The target is the dual-specificity RNA methyltransferase RlmN from Anaeromyxobacter dehalogenans.

Target sequence: MDVLHDDTPDLRSLPQERLASLIAGLGEKPFRARQVYRWLHLRGAASLEEMTDVPRALRERLAEGTRLTTLERATEQRSADGTIKWTWRTRDGKLVESVYLPETDRKTLCVSTQVGCAVGCTFCMTGTMGLARNLEPGEIVDQVHRANRRLIELGEGEGPRPLTNLVFMGMGEPLANYRSLKVALDLLLSEDGPNFSHRHVTVSTSGLVPVMRRLGEETQVKLAVSLNATTDAQRDAIMPINRRYPLAELLRACREFPMKQGRRITFEYVMLGGVNDAPEDAERLARLLRGIPAKVNLIPYNENPGLGFAAPAPGAVERFRDLLVARNVTAVVRKNRGTDIAAACGQLAAEGGPGDPRRRAAAALTGTPAAG

Starting minibinder: MTLNQAIAQIFKEFGPEEYFIYLSAKIQDKLTDKEAKEFLEYLREKGVTKENSSIDKLMKLIEEFVELKKKQ

Predicted structure:
């Protein structure tokens, strides 16, 4: 399917008021719009045929003038630790990854907002960046619907929507697709839809500073920042976005971020042995976070063949954490989840995007040494 | 044509992919779906190619297009 030439409205991508206008334009009463909306977003219907209490005539008219985004499950990998990674296929053949993270008191889905090339073609191996596109709102929200239905089939969790938490830390930079993300958030937090609490939804960014303000002004969701460095020299080397939005600008945006009282910005810090894990880095980080209500997630790097980074030396992560705690910075070491299926935290959140320290580190090894 | 379709086409025609994050954010901030096809045509009319594109050139053309639409 060539997405560039398909102007057909996608029912799953429509904001609620736009769906209502579409249904009204078909001569239907307002309760029909709400009925269809709840099938799409509360019940996560995969097709118009599932909407058995919607008149057949209306379903046929919708089928003639609209389409309904429903992601196809292409793969499912289940980790020994209970983590599940899904690859979903879009209508135009792109792959979208989602990761389910079961935890003691919550069931979290890691959601993607952008995609790369189609799976298995040699073109993907030589030019994956050249095929990147934004996901439409329906492709973002349907990850949640397909995951919820699959979790029910697997006996994971309770009720019709087992997922309790969302993190936008999958493929892509969420703030680069803010328009689709905003529509998706509205749909996912709606009382007429899955009704996720804004306290349980986190949007990650590598530091797209101008859009961070919009996120804080237009939504109540939590913010996470993929930081990964304590100097501009370090960050330029591993996160190219830093060249446009240096640490000072990024942290200023964090200090100015509108937040509900009691909330903290989560800073993700992938620890790369010999690169960003020195005691001096911990001290610098504490200074950088002054004036920001912050929590630091320290994520020890898992060695991957071909990327050329090492895990931190034994004890280095704990020393780094202890230095932060001594400076009154909340810091937690996060164990990698789903490593046996390449779904570990940090692997997914930074994978493939401009802020992915693994991609930047590989480039540094082939050209410019990392700043020391 | 939607704005996301136009963004994907811009990336395909004018690369390089390292600009995708910035172009996507700027275009989504400044333009609407109704302007998507027209903006793509604008870039073609200005003679943009993969060989002559740069982040500064594309950002400047976005601003110029926005100013043009305000006068209409």
């Amino acid at each position: 399917m060539d997405v560039l030439h398909d102007d057909t409205p996608d029912l799953r991508s429509l904001p609620q008021e736009r769906l209502a206008s579409l249904i009204a334009g078909l001569g239907e009463k307002p309760f029909r719009a709400r009925q269809v909306y709840r099938w799409l977003h509360l019940r996560g219907a995969a097709s118009l045929e599932e909407m058995t209490d919607v008149p057949r005539a209306l379903r046929e008219r919708l089928a003639e003038g609209t389409r309904l985004t429903t992601l196809e499950r292409a793969t499912e990998q289940r980790s020994a630790d209970g983590t599940i990674k899904w690859t979903w296929r879009t209508r135009d053949g792109k792959l979208v990854e989602s990761v389910y993270l079961p935890e003691t008191d919550r069931k979290t889905l890691c959601v993607s907002t952008q995609v790369g090339c189609a799976v298995g073609c040699t073109f993907c191996m030589t030019g994956t960046m050249g095929l990147a596109r934004n996901l439409e709102p329906g492709e973002i929200v349907d990850q949640v619907h397909r995951a919820n239905r699959r979790l029910i089939e697997l006996g994971e969790g309770e009720g019709p929507r087992p997922l309790t938490n969302l993190v936008f830390m999958g493929m892509g930079e969420p703030l680069a697709n803010y328009r689709s993300l905003k529509v998706a958030l509205d749909l996912l937090l709606s009382e007429d839809g899955p009704n996720f609490s804004h306290r349980h939804v986190t949007v990650s960014t590598s530091g797209l500073v101008p859009v961070m303000r919009r996120l804080g002004e237009e939504t109540q969701v939590k913010l996470a920042v993929s930081l990964n460095a304590t100097t501009d020299a370090q960050r330029d080397a591993i996160m190219p976005i830093n060249r446009r939005y240096p640490l000072a600008e990024l942290l200023r945006a964090c200090r100015e971020f509108p937040m509900k009282q009691g909330r903290r910005i989560t800073f993700e810090y992938v620890m790369l042995g010999g690169v960003n894990d020195a005691p001096e880095d911990a001290e610098r980080l504490a200074r950088l976070l002054r004036g920001i209500p912050a929590k630091v997630n320290l994520i020890p790097y898992n060695e991957n063949p071909g990327l050329g980074f090492a895990a931190p030396a034994p004890g280095a992560v704990e020393r780094f954490r202890d230095l932060l705690v001594a400076r009154n910075v909340t810091a937690v070491v996060r164990k990698n989840r789903g490593t046996d299926i390449a779904a570990a935290c940090g692997q997914l959140a930074a994978e493939g995007g401009p802020g992915d320290p693994r991609r930047r580190a590989a480039a540094a090894l082939t050209g410019t040494p990392a700043a020391g | 044509m939607t704005l996301n379709q136009a963004i994907a086409q811009i990336f395909k025609e004018f690369g390089p992919e390292e600009y995708f994050i910035y172009l996507s954010a700027k275009i989504q901030d400044k333009l609407t779906d109704k302007e998507a096809k027209e903006f793509l045509e604008y870039l073609r009319e200005k003679g943009v190619t993969k060989e002559n594109s740069s982040i500064d050139k594309l950002m400047k053309l976005i601003e110029e297009f926005v100013e043009l639409k305000k006068k209409q």

Nothing here was measured at the bench: every structure and every effect on binding is a model's prediction.

We begin with L3I, in the binder's first helix, where the leucine only grazes the target's R179. Predicted affinity comes out improved, and this design becomes the current lead. The isoleucine rests against R179, so its branched shape probably fits better beside the arginine's long side chain. Other contacts move too: binder F20 reaches target N134, while binder E17 lets go of target G130.

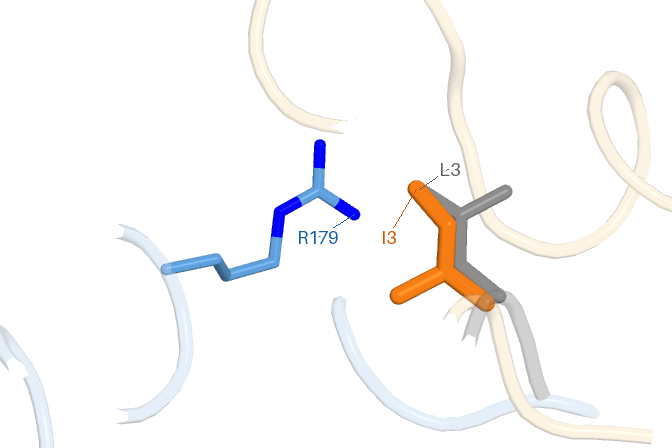
L3I beside target R179, with the old side chain gray, the new one orange and the target's residues blue. Each close-up shows one of several predicted models, with close polar atoms joined by dashes; the text follows the consensus of the predictions, so the two can differ.

Next door is N4L. This asparagine hydrogen-bonds to the target's N134 and S180 and to the backbone of L135. What follows for binding is a severe predicted impairment, and we keep the asparagine. The model cannot place the mutant with confidence. Leucine is similar in size, but its side chain makes no hydrogen bonds, which likely leaves a polar site unsatisfied.

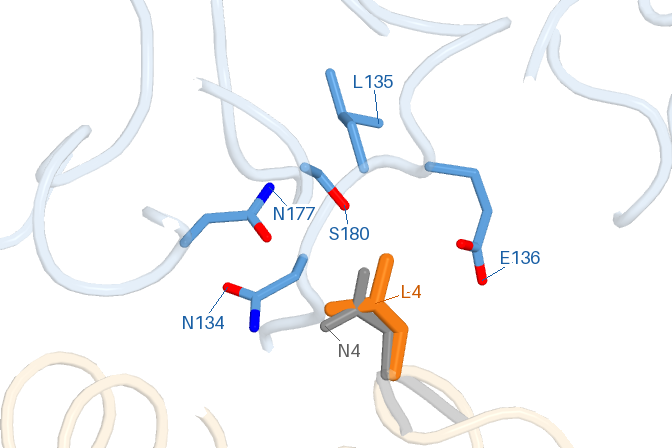
N4L laid onto the earlier design's pose, with target N134, L135, E136, N177 and S180.

Round three tries M1Y at the binder's tip, where the methionine's backbone hydrogen-bonds to target D7. Computed affinity stands about level with that of the current lead, so M1 stays. Tyrosine makes the same bond, as you might expect of a contact that uses no side chain.

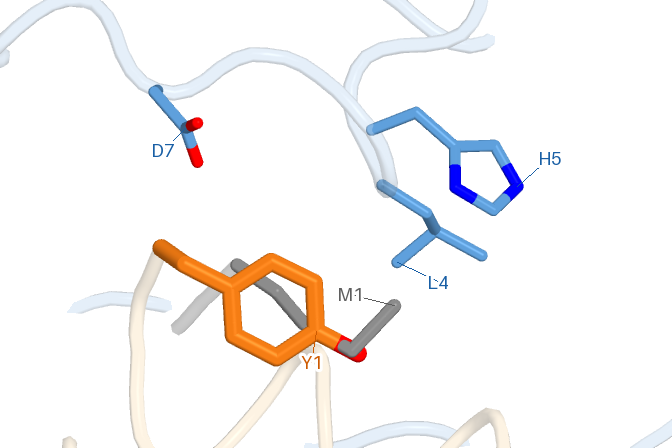
M1Y with target L4, H5 and D7.

Now we move to the second helix for I21V/A25V. Binder I21 lies against target A176, and binder A25 against target L208. If the binder acquires both mutations, the complex is expected to be far less stable, so the pair is dropped. No reliable binding arrangement emerges. One side chain shrinks while the other grows, and this round cannot tell us which upsets the fit.

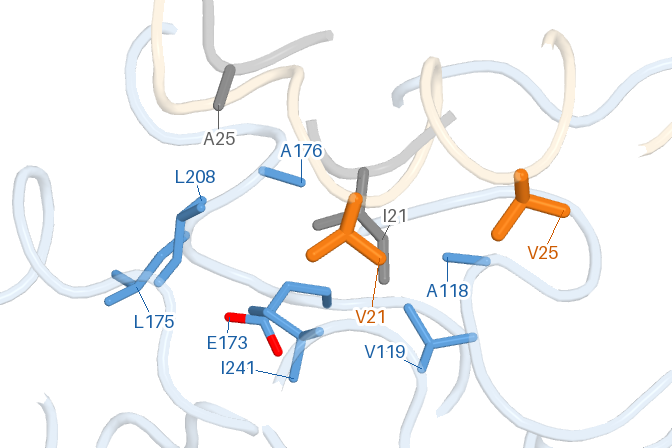
I21V/A25V with target A118, V119, E173, L175, A176, L208 and I241.

Back in the first helix, N4I replaces the asparagine bonded to the target's N134, S180 and L135 backbone. Per the model, this probably impairs recognition of the target, and badly, so N4 remains. The binder's placement is again uncertain. A differently shaped hydrocarbon fares like leucine, which points to the missing amide as the cause.

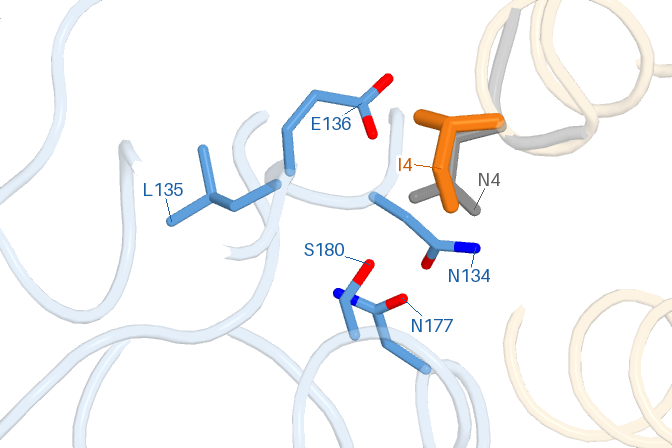
N4I laid onto the earlier design's pose, with target N134, L135, E136, N177 and S180.

Round six is T2W/I7R. Binder T2, just before the first helix, touches and hydrogen-bonds to target E136, while binder I7, within the helix, brushes target N134. The computed verdict is a heavy loss, and neither mutation is kept. There is no trustworthy complex to inspect. Losing the threonine's hydroxyl could matter, as could crowding from either large newcomer.

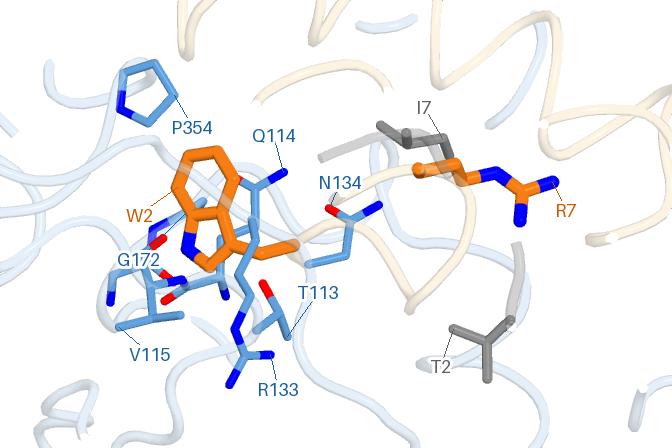
T2W/I7R laid onto the earlier design's pose, with target residues including R133 and N134.

Consider Q28L, in the second helix. The glutamine nestles against the target's N177 and R179, hydrogen-bonding to N177 and to the backbone of Y178 and R179. Predicted affinity is severely compromised, and the current lead holds. The model finds no convincing way to seat this variant. An amide can pair with exposed backbone groups and a leucine side chain cannot, so an anchor is probably lost.

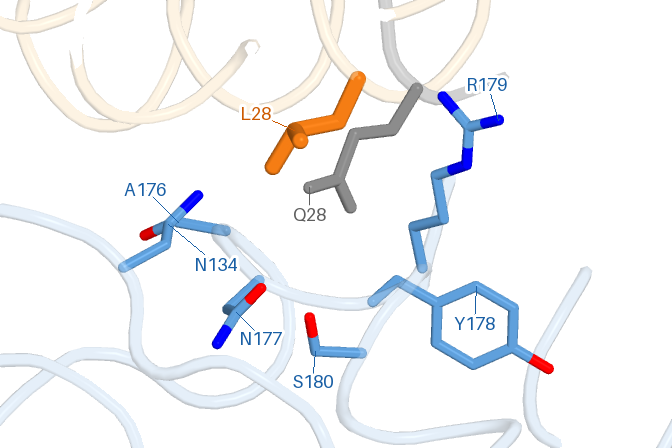
Q28L with target N134, A176, N177, Y178, R179 and S180.

On the same helix comes S24N/A25V. The serine hydrogen-bonds to the target's N134 and A176 backbone, and the alanine touches target L208. With the binder changed this way, what follows is a predicted enhancement of binding, and both mutations join the current lead. The asparagine keeps the serine's hydrogen-bond partners, and the valine stays on L208, perhaps covering it more fully. Binder Y19 also gains target L131, while binder F20 loses its contacts. We cannot divide the credit, but valine can evidently be accommodated at position 25, which makes I21V the likelier culprit in round four.

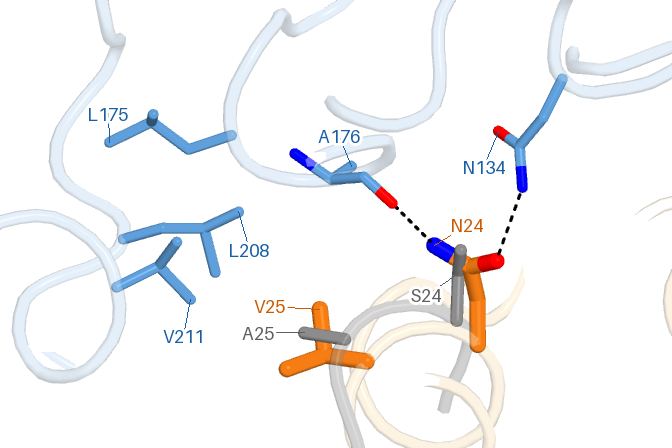
S24N/A25V with target N134, L175, A176, L208 and V211.

Round nine is N4L/V25A. Binder N4 now hydrogen-bonds to the target's N134, N177 and S180, and binder V25 leans on target L208. Modelled affinity stands far below that of the current lead, so we discard the pair. The binder has no dependable placement. Its lost hydrogen bonds are the obvious suspect, though trimming the valine may contribute.

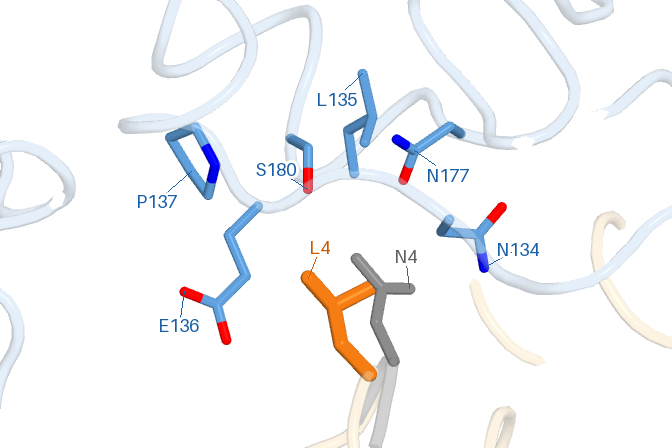
N4L with target N134, L135, E136, P137, N177 and S180.

Then comes N4L alone, removing those same bonds with V25 in place. Assuming the binder takes this mutation, the complex is predicted to be much less stable, and N4 stays. Once more the model cannot settle on an arrangement. So N4L is enough to do the damage, and the recent changes on the second helix do not rescue it.

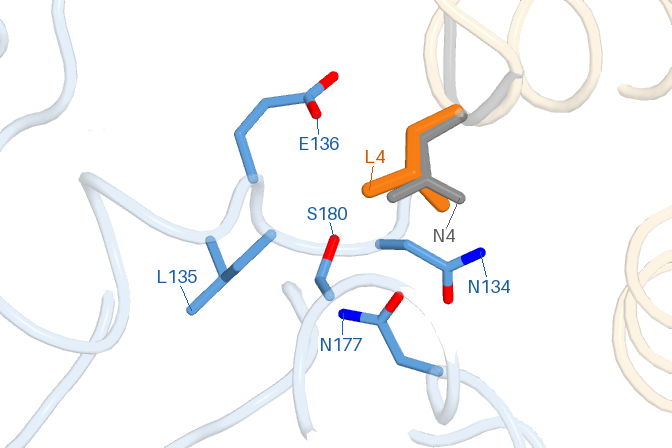
N4L laid onto the earlier design's pose, with target N134, L135, E136, N177 and S180.

With T2I we return to the threonine that touches and hydrogen-bonds to target E136. According to the model, recognition probably suffers greatly, and the mutation is set aside. The binder shifts: the isoleucine lies against target D7, and binder M1 leaves D7 for the target's E136 and P137. Isoleucine branches like threonine but has no hydroxyl, suggesting that the bond to E136 holds this end in register.

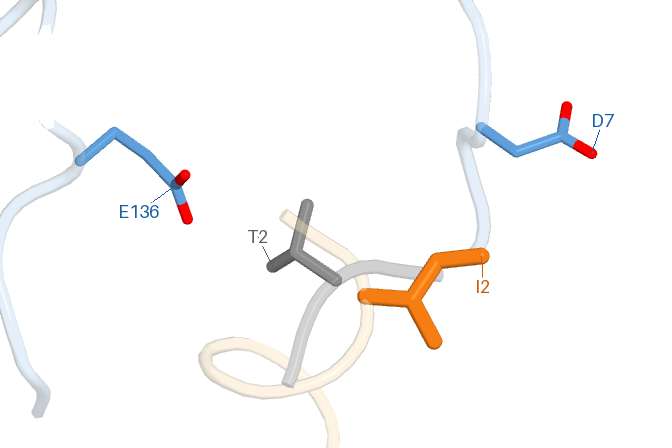
T2I with target D7 and E136.

Round twelve is Y19N/Q28W. Binder Y19, in the loop before the second helix, contacts the target's A118 and L131, while binder Q28 bonds to the target stretch from N177 to R179. The model's verdict is a large loss, leaving the current lead unchanged. No credible complex is found. Losing the glutamine's amide could suffice, given Q28L, but the two effects are not separated here.

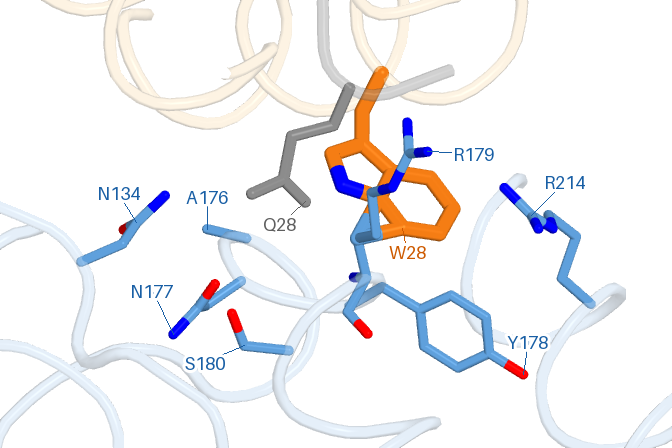
Q28W with target N134, A176, N177, Y178, R179, S180 and R214.

Y19R changes only that loop tyrosine, which sits against the target's A118 and L131. Expected affinity is strongly compromised, so we keep Y19. The arginine finds no lasting partner and the binder moves, parting its I21 from target L208 and its Y22 from target Y245. A charged side chain is plausibly a poor match for this nonpolar patch.

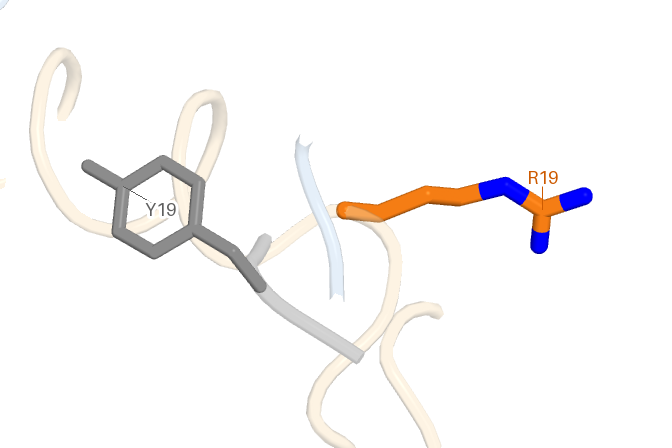
Y19R with the old binder laid onto the new pose and no target residue close enough to draw.

In the third helix, D33Y replaces an aspartate that forms a salt bridge with target R179. The predicted consequence for binding is a major impairment, and D33 is retained. The model is unsure where this variant sits. Tyrosine is bulky and uncharged, so the likely cost is the charge pairing.

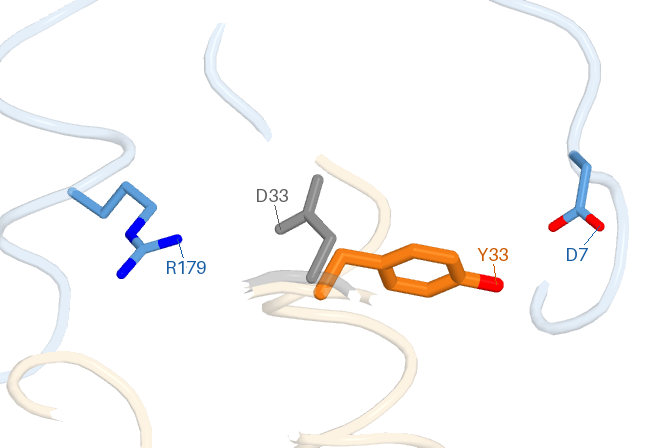
D33Y laid onto the earlier design's pose, with target D7 and R179.

Now take Q5H/Y22W. Binder Q5, in the first helix, hydrogen-bonds to the backbone of target V3 and touches target L4. Binder Y22, in the second, lies against the target's R244 and Y245. Predicted affinity stands above that of the current lead, and both mutations are carried forward. The histidine settles against the target's V3 and R133, while the tryptophan offers the tyrosine's partners a broader ring. Binder N4 also gains a hydrogen bond to target E136. Either mutation could be responsible. Notice that binder Y19 slips off target L131, so that particular contact appears dispensable.

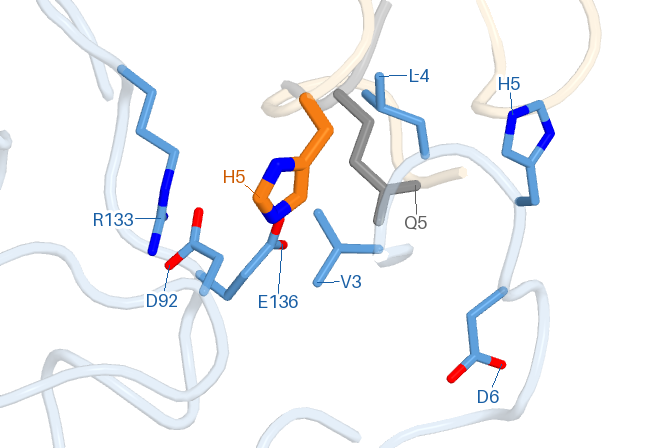
Binder mutation Q5H with target V3, L4, H5, D6, D92, R133 and E136.

Round sixteen is F11L, at a first-helix phenylalanine that currently has no consistent contact with the target. Given this mutation, the complex is expected to be more stable, and we adopt it. The leucine meets target L131. Presumably its smaller side chain fits that nonpolar surface more easily than the flat ring does.

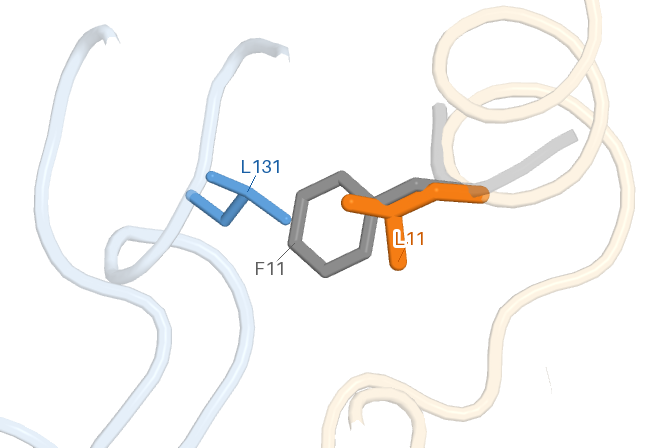
F11L with target L131.

That gives us the best design of the run, L3I/Q5H/F11L/Y22W/S24N/A25V. It has a confidently modelled interface and is predicted to bind far better than the start.

Final sequence: MTINHAIAQILKEFGPEEYFIWLNVKIQDKLTDKEAKEFLEYLREKGVTKENSSIDKLMKLIEEFVELKKKQ

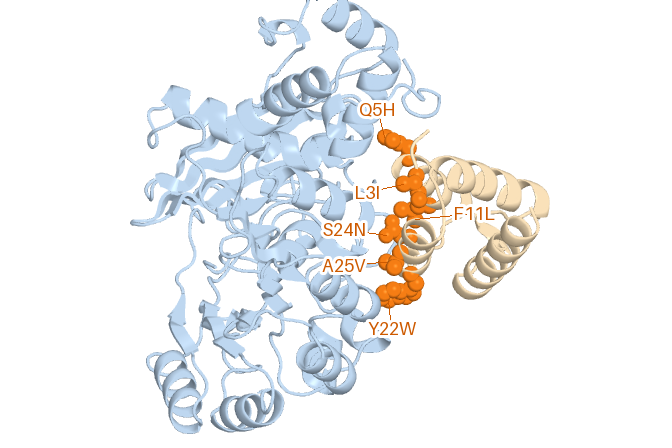
The whole final complex, with the target pale blue, the binder pale orange and the side chains that differ from the start as orange spheres.

So what does this target want? The predictions favor a polar center, with amides at binder positions 4 and 28 bonding to the target around N134 and from N177 to S180, and a hydrogen-bonding side chain at 24 beside them. At the edges, they favor the hydroxyl of binder T2 for target E136 and the negative charge of binder D33 for target R179.

Around those anchors, they favor close nonpolar contact from the binder: isoleucine at 3 against target R179, leucine at 11 against target L131, isoleucine at 21 and valine at 25 against target L208, and an aromatic ring at 22 against the target's R244 and Y245. The binder's H5 and W22 are supported only as a pair, as are its N24 and V25, and tyrosine at position 1 brings no predicted benefit.

The predictions argue against charging position 19 with arginine and, less certainly, against shortening position 21. Above all, they argue against trading the polar side chains at binder positions 2, 4, 28 and 33 for aliphatic or aromatic ones.